The target is 4a-hydroxytetrahydrobiopterin dehydratase from Aliicoccus persicus, and the binder is an antibody Fv with a heavy and a light chain. Every structure and binding outcome here is a computer prediction, with nothing measured at the bench.

Target sequence: MSVMEQVKKLEDKDWVLKNDDLIVKKFTFENHLDGANFAKKVSVYAEAVIHHPEIRIGYKEVTVGWRTYSEDGLTEKDVAGAKATDRLFKVMF

Starting design: VH: EVQLVESGGGLVQPGGSLRLSCAASGFTLINYNIHWVRQAPGKGLEWVASILPDIDLIYYADSVKGRFTISADTSKNTAYLQMNSLRAEDTAVYYCARAKNPYTSAYGLAYWGQGTLVTVSS VL: DIQMTQSPSSLSASVGDRVTITCRASQSIGNYLAWYQQKPGKAPKLLIYSASSLQSGVPSRFSGSRSGTDFTLTISSLQPEDFATYYCQQNDHLPLTFGEGTKVEIK

Numbering runs sequentially along each chain, not by an antibody scheme. Binder residues are marked heavy or light, and all others belong to the target.

The starting design sits mainly against a target helix. From the second heavy loop, heavy D54 forms a salt bridge with K41, and heavy L57 rests on Y45. Heavy I55 nestles against V44, Y45 and L88 while its backbone hydrogen-bonds to R87. From the third loop, heavy Y103 lies on V44 and shares a backbone hydrogen bond with A48, and heavy T104 leans on E47 and bonds to its backbone. Heavy A106 and light Y32 meet I50, just past the helix, and light H93 reaches K77.

What happens when the first trial swaps L to V at heavy position 57 and Y to N at heavy position 103? The leucine rests on Y45, and the tyrosine engages V44 and A48. Predicted affinity falls steeply, and the variant cannot be placed reliably. Both swaps remove nonpolar surface, a plausible cause. The starting design remains the parent, the best so far and the basis for the next trial.

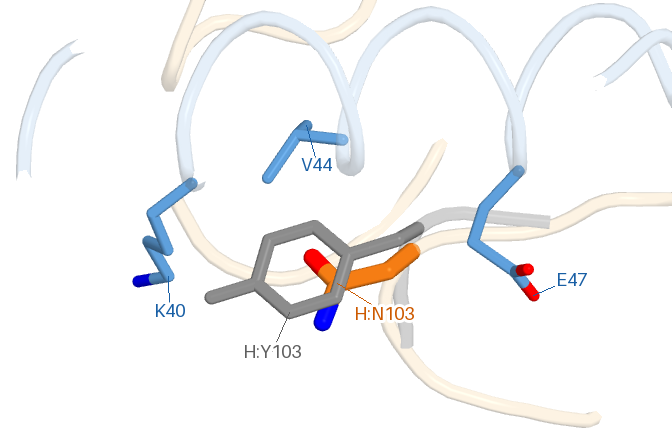
Y to N at heavy 103 is overlaid on the parent's pose near K40, V44 and E47, with the old side chain gray, the new one orange and target residues blue. The close-ups each come from a single predicted structure, whose polar contacts are dashed; a bond that most other predictions lack is treated as absent in the text.

How about I to V at heavy position 55, against V44, Y45 and L88, with T to E at heavy position 104, against E47? The result is a large predicted loss, with no trustworthy structure. Valine may underfill the hydrophobic patch and glutamate may repel E47, but their effects cannot be separated.

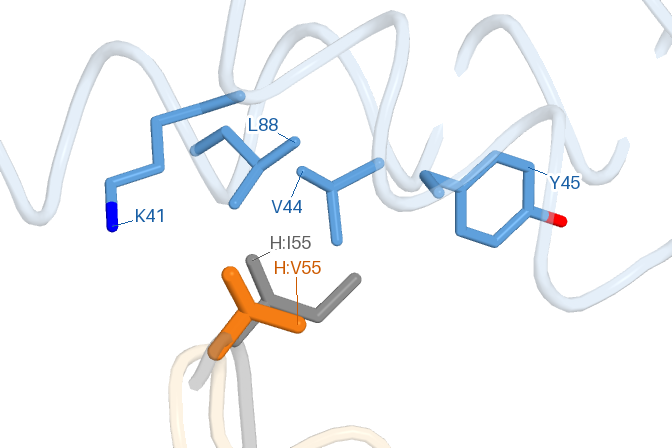
I to V at heavy 55 is overlaid on the parent's pose among K41, V44, Y45 and L88.

Heavy L52 grazes V44 and A48, while light L94 has no lasting contact. What follows from L to I at heavy position 52 and L to M at light position 94? This is a much poorer predicted binder. Yet heavy I52 settles on A48, and heavy D54 adds a salt bridge to K40, along with packing and a backbone hydrogen bond to K41. The contacts do not explain the loss.

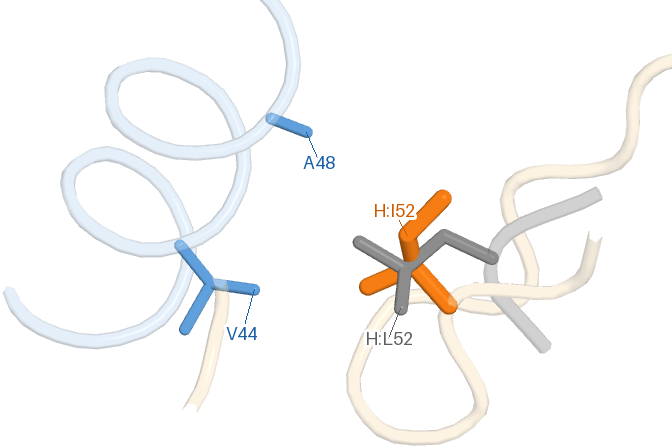
L to I at heavy 52 appears beside V44 and A48.

What if I to V at heavy position 55, on the V44, Y45 and L88 patch, comes with L to F at heavy position 109, which has no steady contact? Predicted affinity is far lower, and the binding mode is uncertain. Both trials containing heavy V55 fare badly, which casts suspicion on the shorter side chain, although phenylalanine could also disturb its own loop.

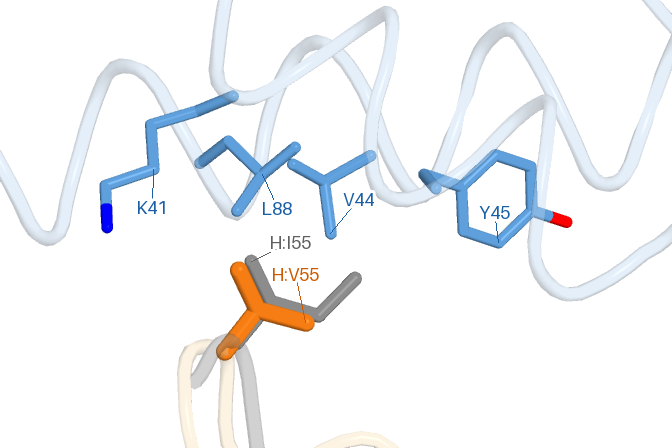
I to V at heavy 55 is superimposed on the parent's pose near V44, Y45 and L88.

Heavy L57 lies on Y45, and heavy T104 bonds to E47. Where do L to H at heavy position 57 and T to D at heavy position 104 lead? They bring a large predicted loss and no dependable placement. Histidine may be too polar for this spot, and aspartate would set one acid beside another.

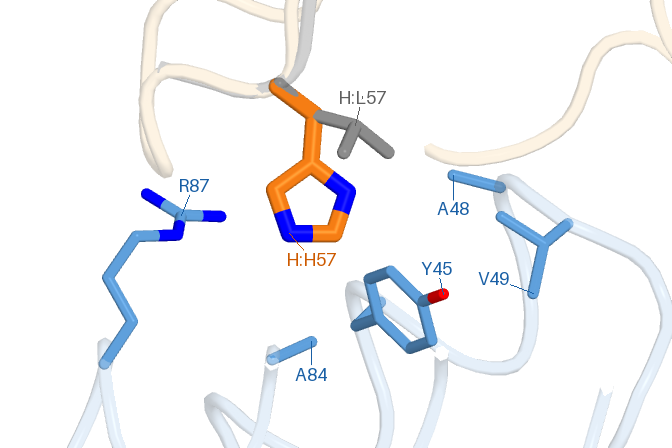
L to H at heavy 57 is overlaid on the parent's pose near Y45, A48, V49 and R87.

What comes of I to D at heavy position 55 and H to R at light position 93? The isoleucine covers V44, Y45 and L88, and the histidine touches K77. Predicted affinity falls sharply, and no convincing complex emerges. Burying a charge among hydrophobic residues is probably costly, and arginine may also repel K77.

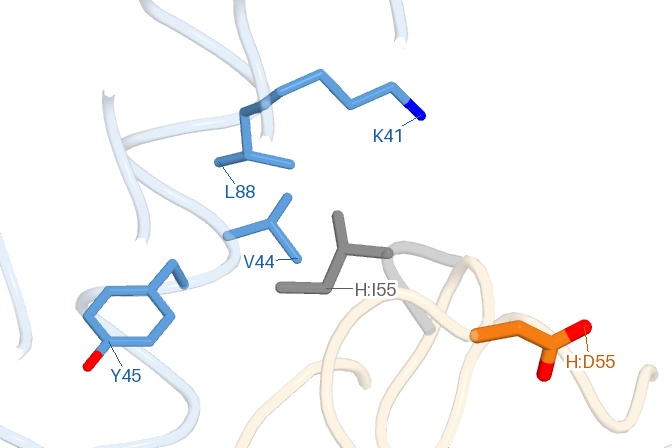
I to D at heavy 55 is laid over the parent's pose among K41, V44, Y45 and L88.

Heavy N33 only brushes A48, while heavy T104 holds E47. How does the design take N to K at heavy position 33 with T to D at heavy position 104? It becomes a far poorer predicted binder with an unresolved pose. Each trial with an acid at heavy 104 goes this way, consistent with repulsion by E47, though another swap always accompanies it.

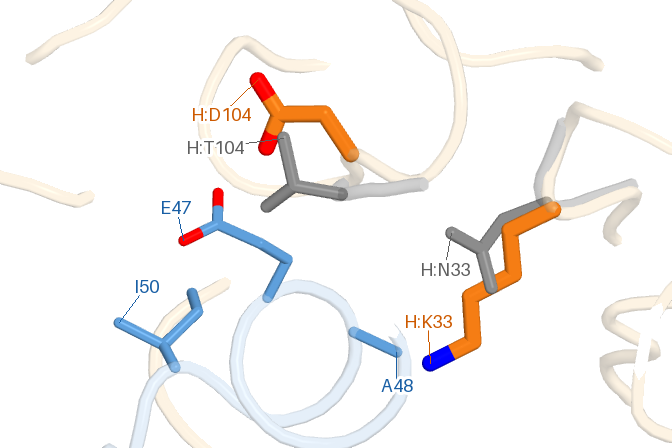
T to D at heavy 104 and N to K at heavy 33 are overlaid on the parent's pose near E47, A48 and I50.

And D to Y at heavy position 56 with N to I at light position 91, where the old residues skim R87 and I50 respectively? Predicted affinity is about the same, so the parent stays. The new side chains skim the same partners, suggesting that these peripheral positions tolerate quite different chemistry.

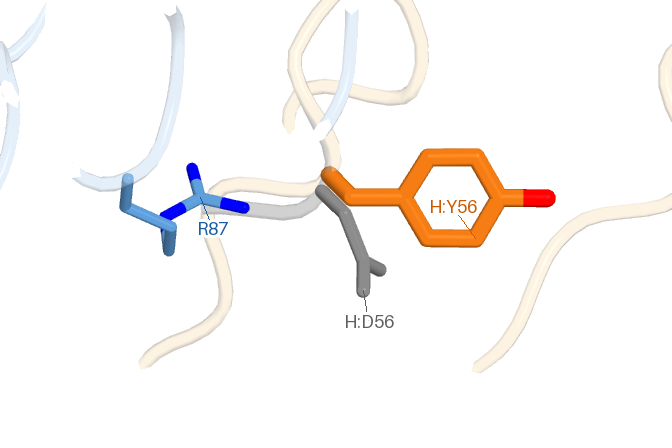
D to Y at heavy 56 appears beside R87.

What should we expect from N to D at heavy position 33, which brushes A48, and L to D at heavy position 57, which rests on Y45? The predicted loss is large, and the variant has no credible pose. Aspartate seems a poor substitute for leucine against an aromatic ring. Valine, histidine and aspartate at heavy 57 all occur in steep losses, though none is tested alone.

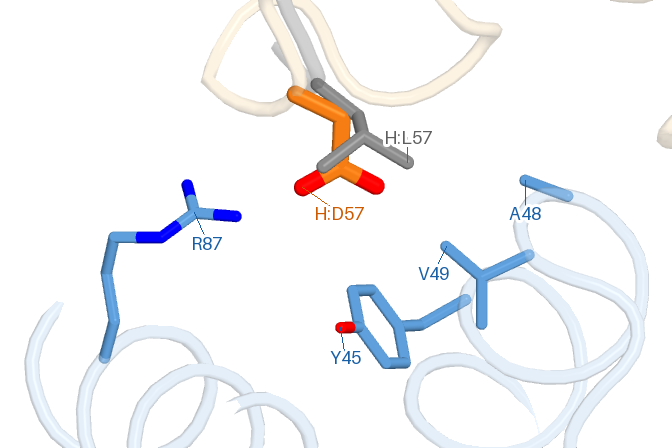
L to D at heavy 57 is superimposed on the parent's pose near Y45, A48, V49 and R87.

Heavy D54 pairs with the charge of K41, and heavy D56 just reaches R87. What is the effect of D to M at heavy position 54 and D to G at heavy position 56? Predicted affinity holds roughly level, and neither swap is kept. Methionine lies against K41 and V44, glycine has no steady contact, and heavy I55 loses its hydrogen bond to R87. New nonpolar contact may offset the lost polar interactions.

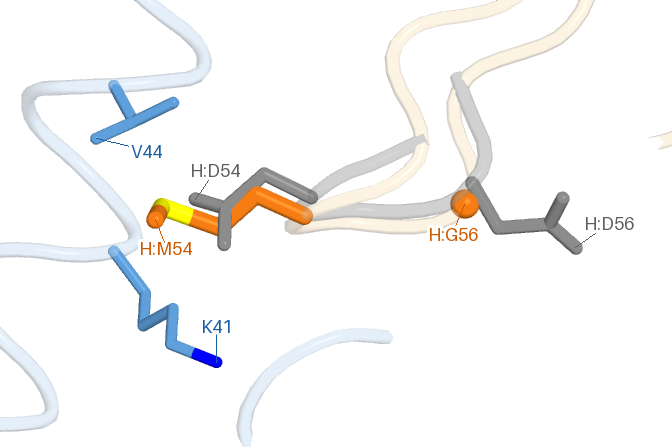
D to M at heavy 54 and D to G at heavy 56 appear with K41 and V44.

How do Y to W at heavy position 59 and Y to F at light position 32 fare? The heavy tyrosine grazes Y45 and V49, and the light one presses on I50. There is no clear predicted change, and the parent stands. Tryptophan grazes A48 and V49, while phenylalanine keeps the I50 contact, so the hydroxyl of light Y32 appears dispensable.

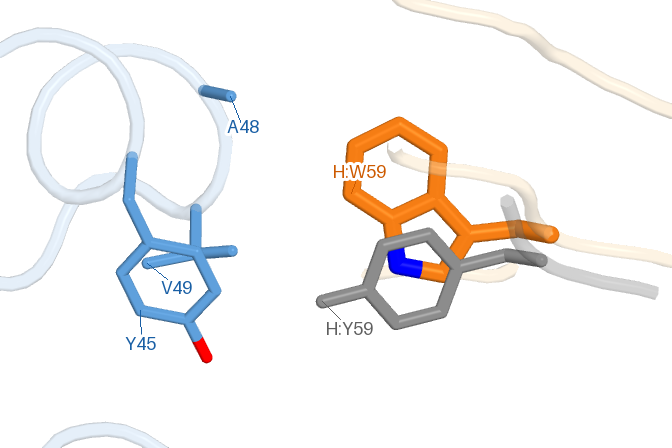
Y to W at heavy 59 is shown near Y45, A48 and V49.

What about D to Y at heavy position 54, the salt-bridge partner of K41, with L to F at light position 94, which has no regular partner? Predicted affinity rises, and this variant becomes the parent. Heavy Y54 spreads over K40, K41 and V44 and makes a backbone hydrogen bond to K41, while light F94 just reaches A48. Lysines have long hydrocarbon stems, which probably suit an aromatic ring, although either swap could supply the gain.

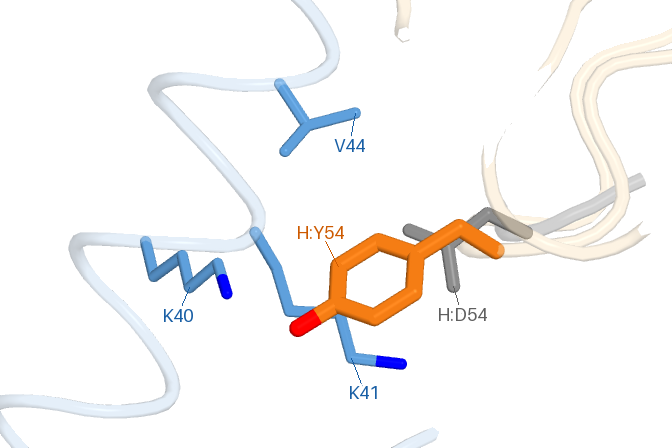
D to Y at heavy 54 is shown with K40, K41 and V44.

In this parent, heavy N33 has no steady contact and light H93 only brushes K77. What do N to L at heavy position 33 and H to G at light position 93 do? They give a better predicted binder, and both are carried forward. Leucine now sits on A48, and glycine makes no lasting contact. The methyl group of A48 may prefer a nonpolar neighbor, which would fit the losses involving lysine and aspartate at heavy 33. Glycine could also help by relaxing its loop.

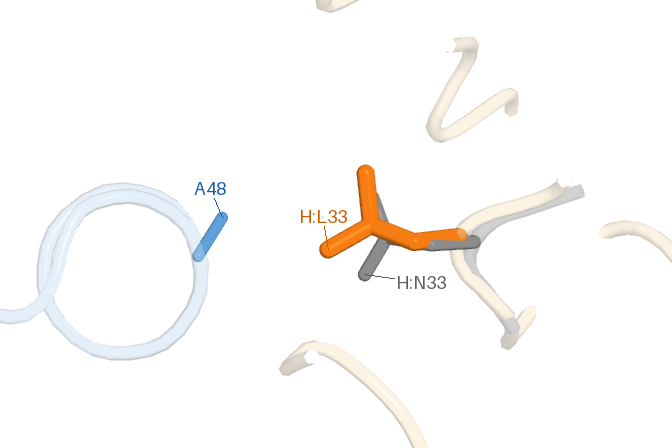
N to L at heavy 33 appears beside A48.

Heavy Y59 skims Y45 and V49, and light D92 now forms a salt bridge with K77. How does the parent respond to Y to D at heavy position 59 and D to S at light position 92? Predicted affinity is lower, and the swaps are dropped. Heavy D59 loses touch with the target, and light S92 merely grazes V49 and I50. The missing salt bridge, the missing ring or both may be responsible.

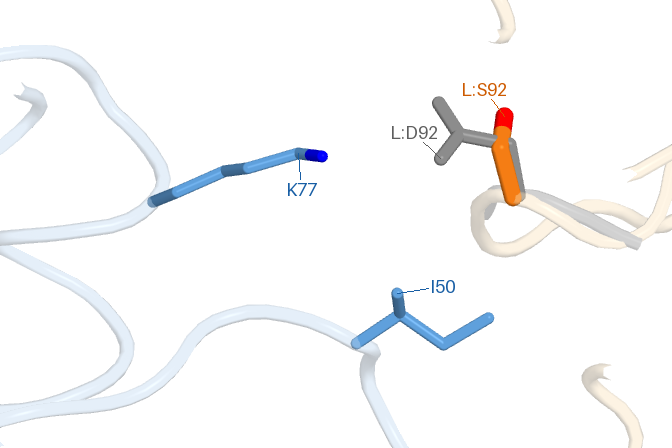
D to S at light 92 is shown with I50 and K77.

Neither heavy N101 nor heavy Y107 touches the target consistently. What results from N to K at heavy position 101 and Y to G at heavy position 107? Predicted affinity is essentially unchanged, and the parent is retained. The new residues also stay clear, and heavy A106 slips off I50, hinting that this contact contributes little.

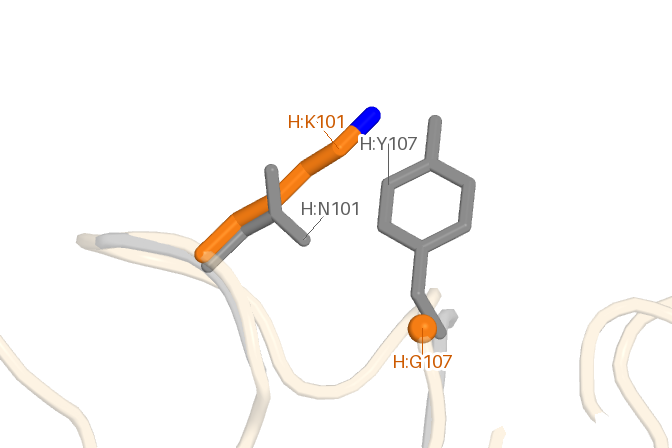
N to K at heavy 101 and Y to G at heavy 107 are shown, with no target residue near enough to draw.

What of Y to F at heavy position 59, at the edge of Y45 and V49, with A to G at heavy position 106, which rests on I50? Predicted affinity stays about where it is, and so does the parent. Phenylalanine sits more firmly on V49, while glycine only skims I50. The effects may cancel, or both may be small.

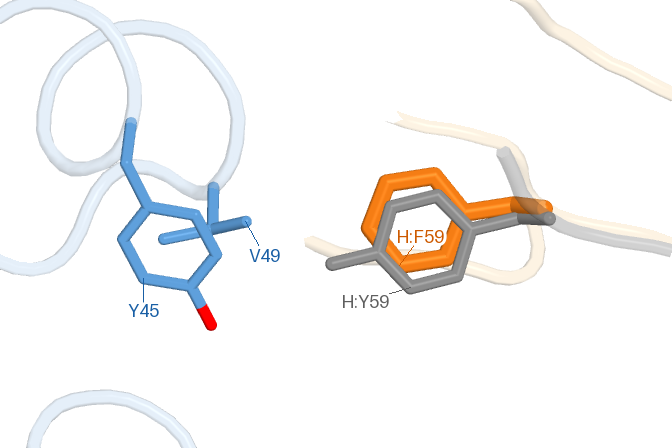
Y to F at heavy 59 appears near Y45 and V49.

Light Y32 presses on I50, and light N91 brushes it. What happens with Y to H at light position 32 and N to L at light position 91? There is a predicted gain, and the variant becomes the parent. Histidine still presses on I50 and leucine still only brushes it, so the contacts leave the improvement unexplained.

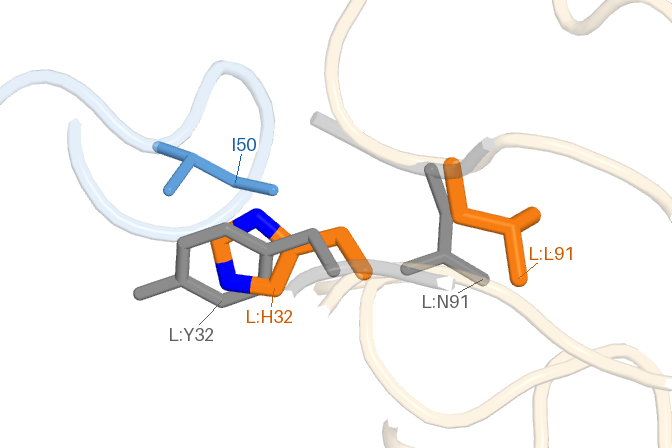
Y to H at light 32 and N to L at light 91 are shown with I50.

Heavy Y54 lies over K41 and V44 with a backbone bond to K41, and light F94 grazes A48. How do Y to F at heavy position 54 and F to V at light position 94 compare? The variant is a poorer predicted binder and is set aside. Heavy F54 covers K40, K41 and V44 and keeps the backbone bond, while light V94 no longer reaches A48. That points tentatively to the ring at light 94, though the tyrosine hydroxyl may matter too.

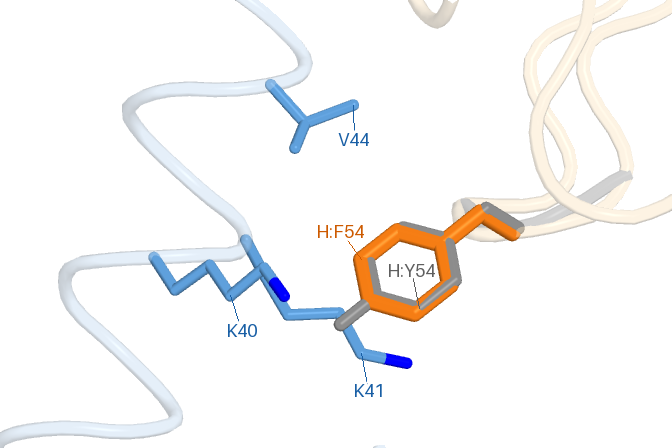
Y to F at heavy 54 appears with K40, K41 and V44.

The best design overall is therefore the parent carrying heavy L33 and Y54 with light H32, L91, G93 and F94. Its predicted affinity is far higher than that of the start, and its interface is modelled with confidence.

Final design: VH: EVQLVESGGGLVQPGGSLRLSCAASGFTLINYLIHWVRQAPGKGLEWVASILPYIDLIYYADSVKGRFTISADTSKNTAYLQMNSLRAEDTAVYYCARAKNPYTSAYGLAYWGQGTLVTVSS VL: DIQMTQSPSSLSASVGDRVTITCRASQSIGNHLAWYQQKPGKAPKLLIYSASSLQSGVPSRFSGSRSGTDFTLTISSLQPEDFATYYCQQLDGFPLTFGEGTKVEIK

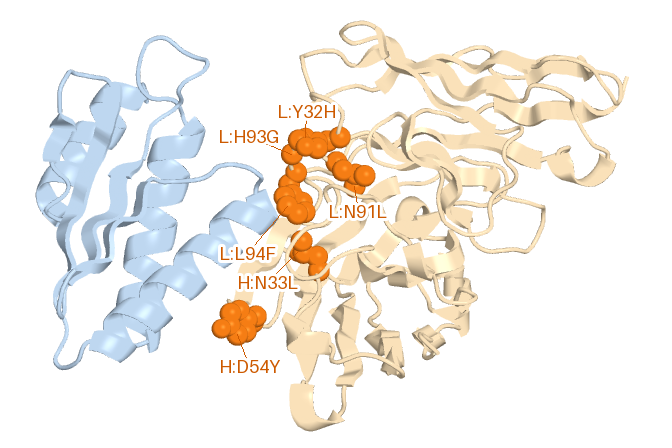
The final complex shows the target in pale blue and the binder in pale orange, with side chains that differ from the start as orange spheres.

So what does this target want? The predictions favor nonpolar cover along its helix: an aromatic ring at heavy 54 over K41 and V44, isoleucine at heavy 55 against V44, Y45 and L88, leucine at heavy 57 on Y45, and leucine at heavy 33 on A48. They favor keeping heavy Y103 and the neutral heavy T104, with their hydrogen bonds to the target backbone. On the light chain, they favor a ring at 32 against I50, best as histidine alongside leucine at 91, and perhaps phenylalanine at 94. Heavy 56, 101, 106 and 107 appear more forgiving.

The predictions argue against shorter or more polar residues at heavy 55, 57 and 103, acids at heavy 104, and charges at heavy 33. They also suggest caution in replacing heavy L52, light D92 or the ring at heavy 59. Because every swap comes with a partner, each of these preferences remains an inference.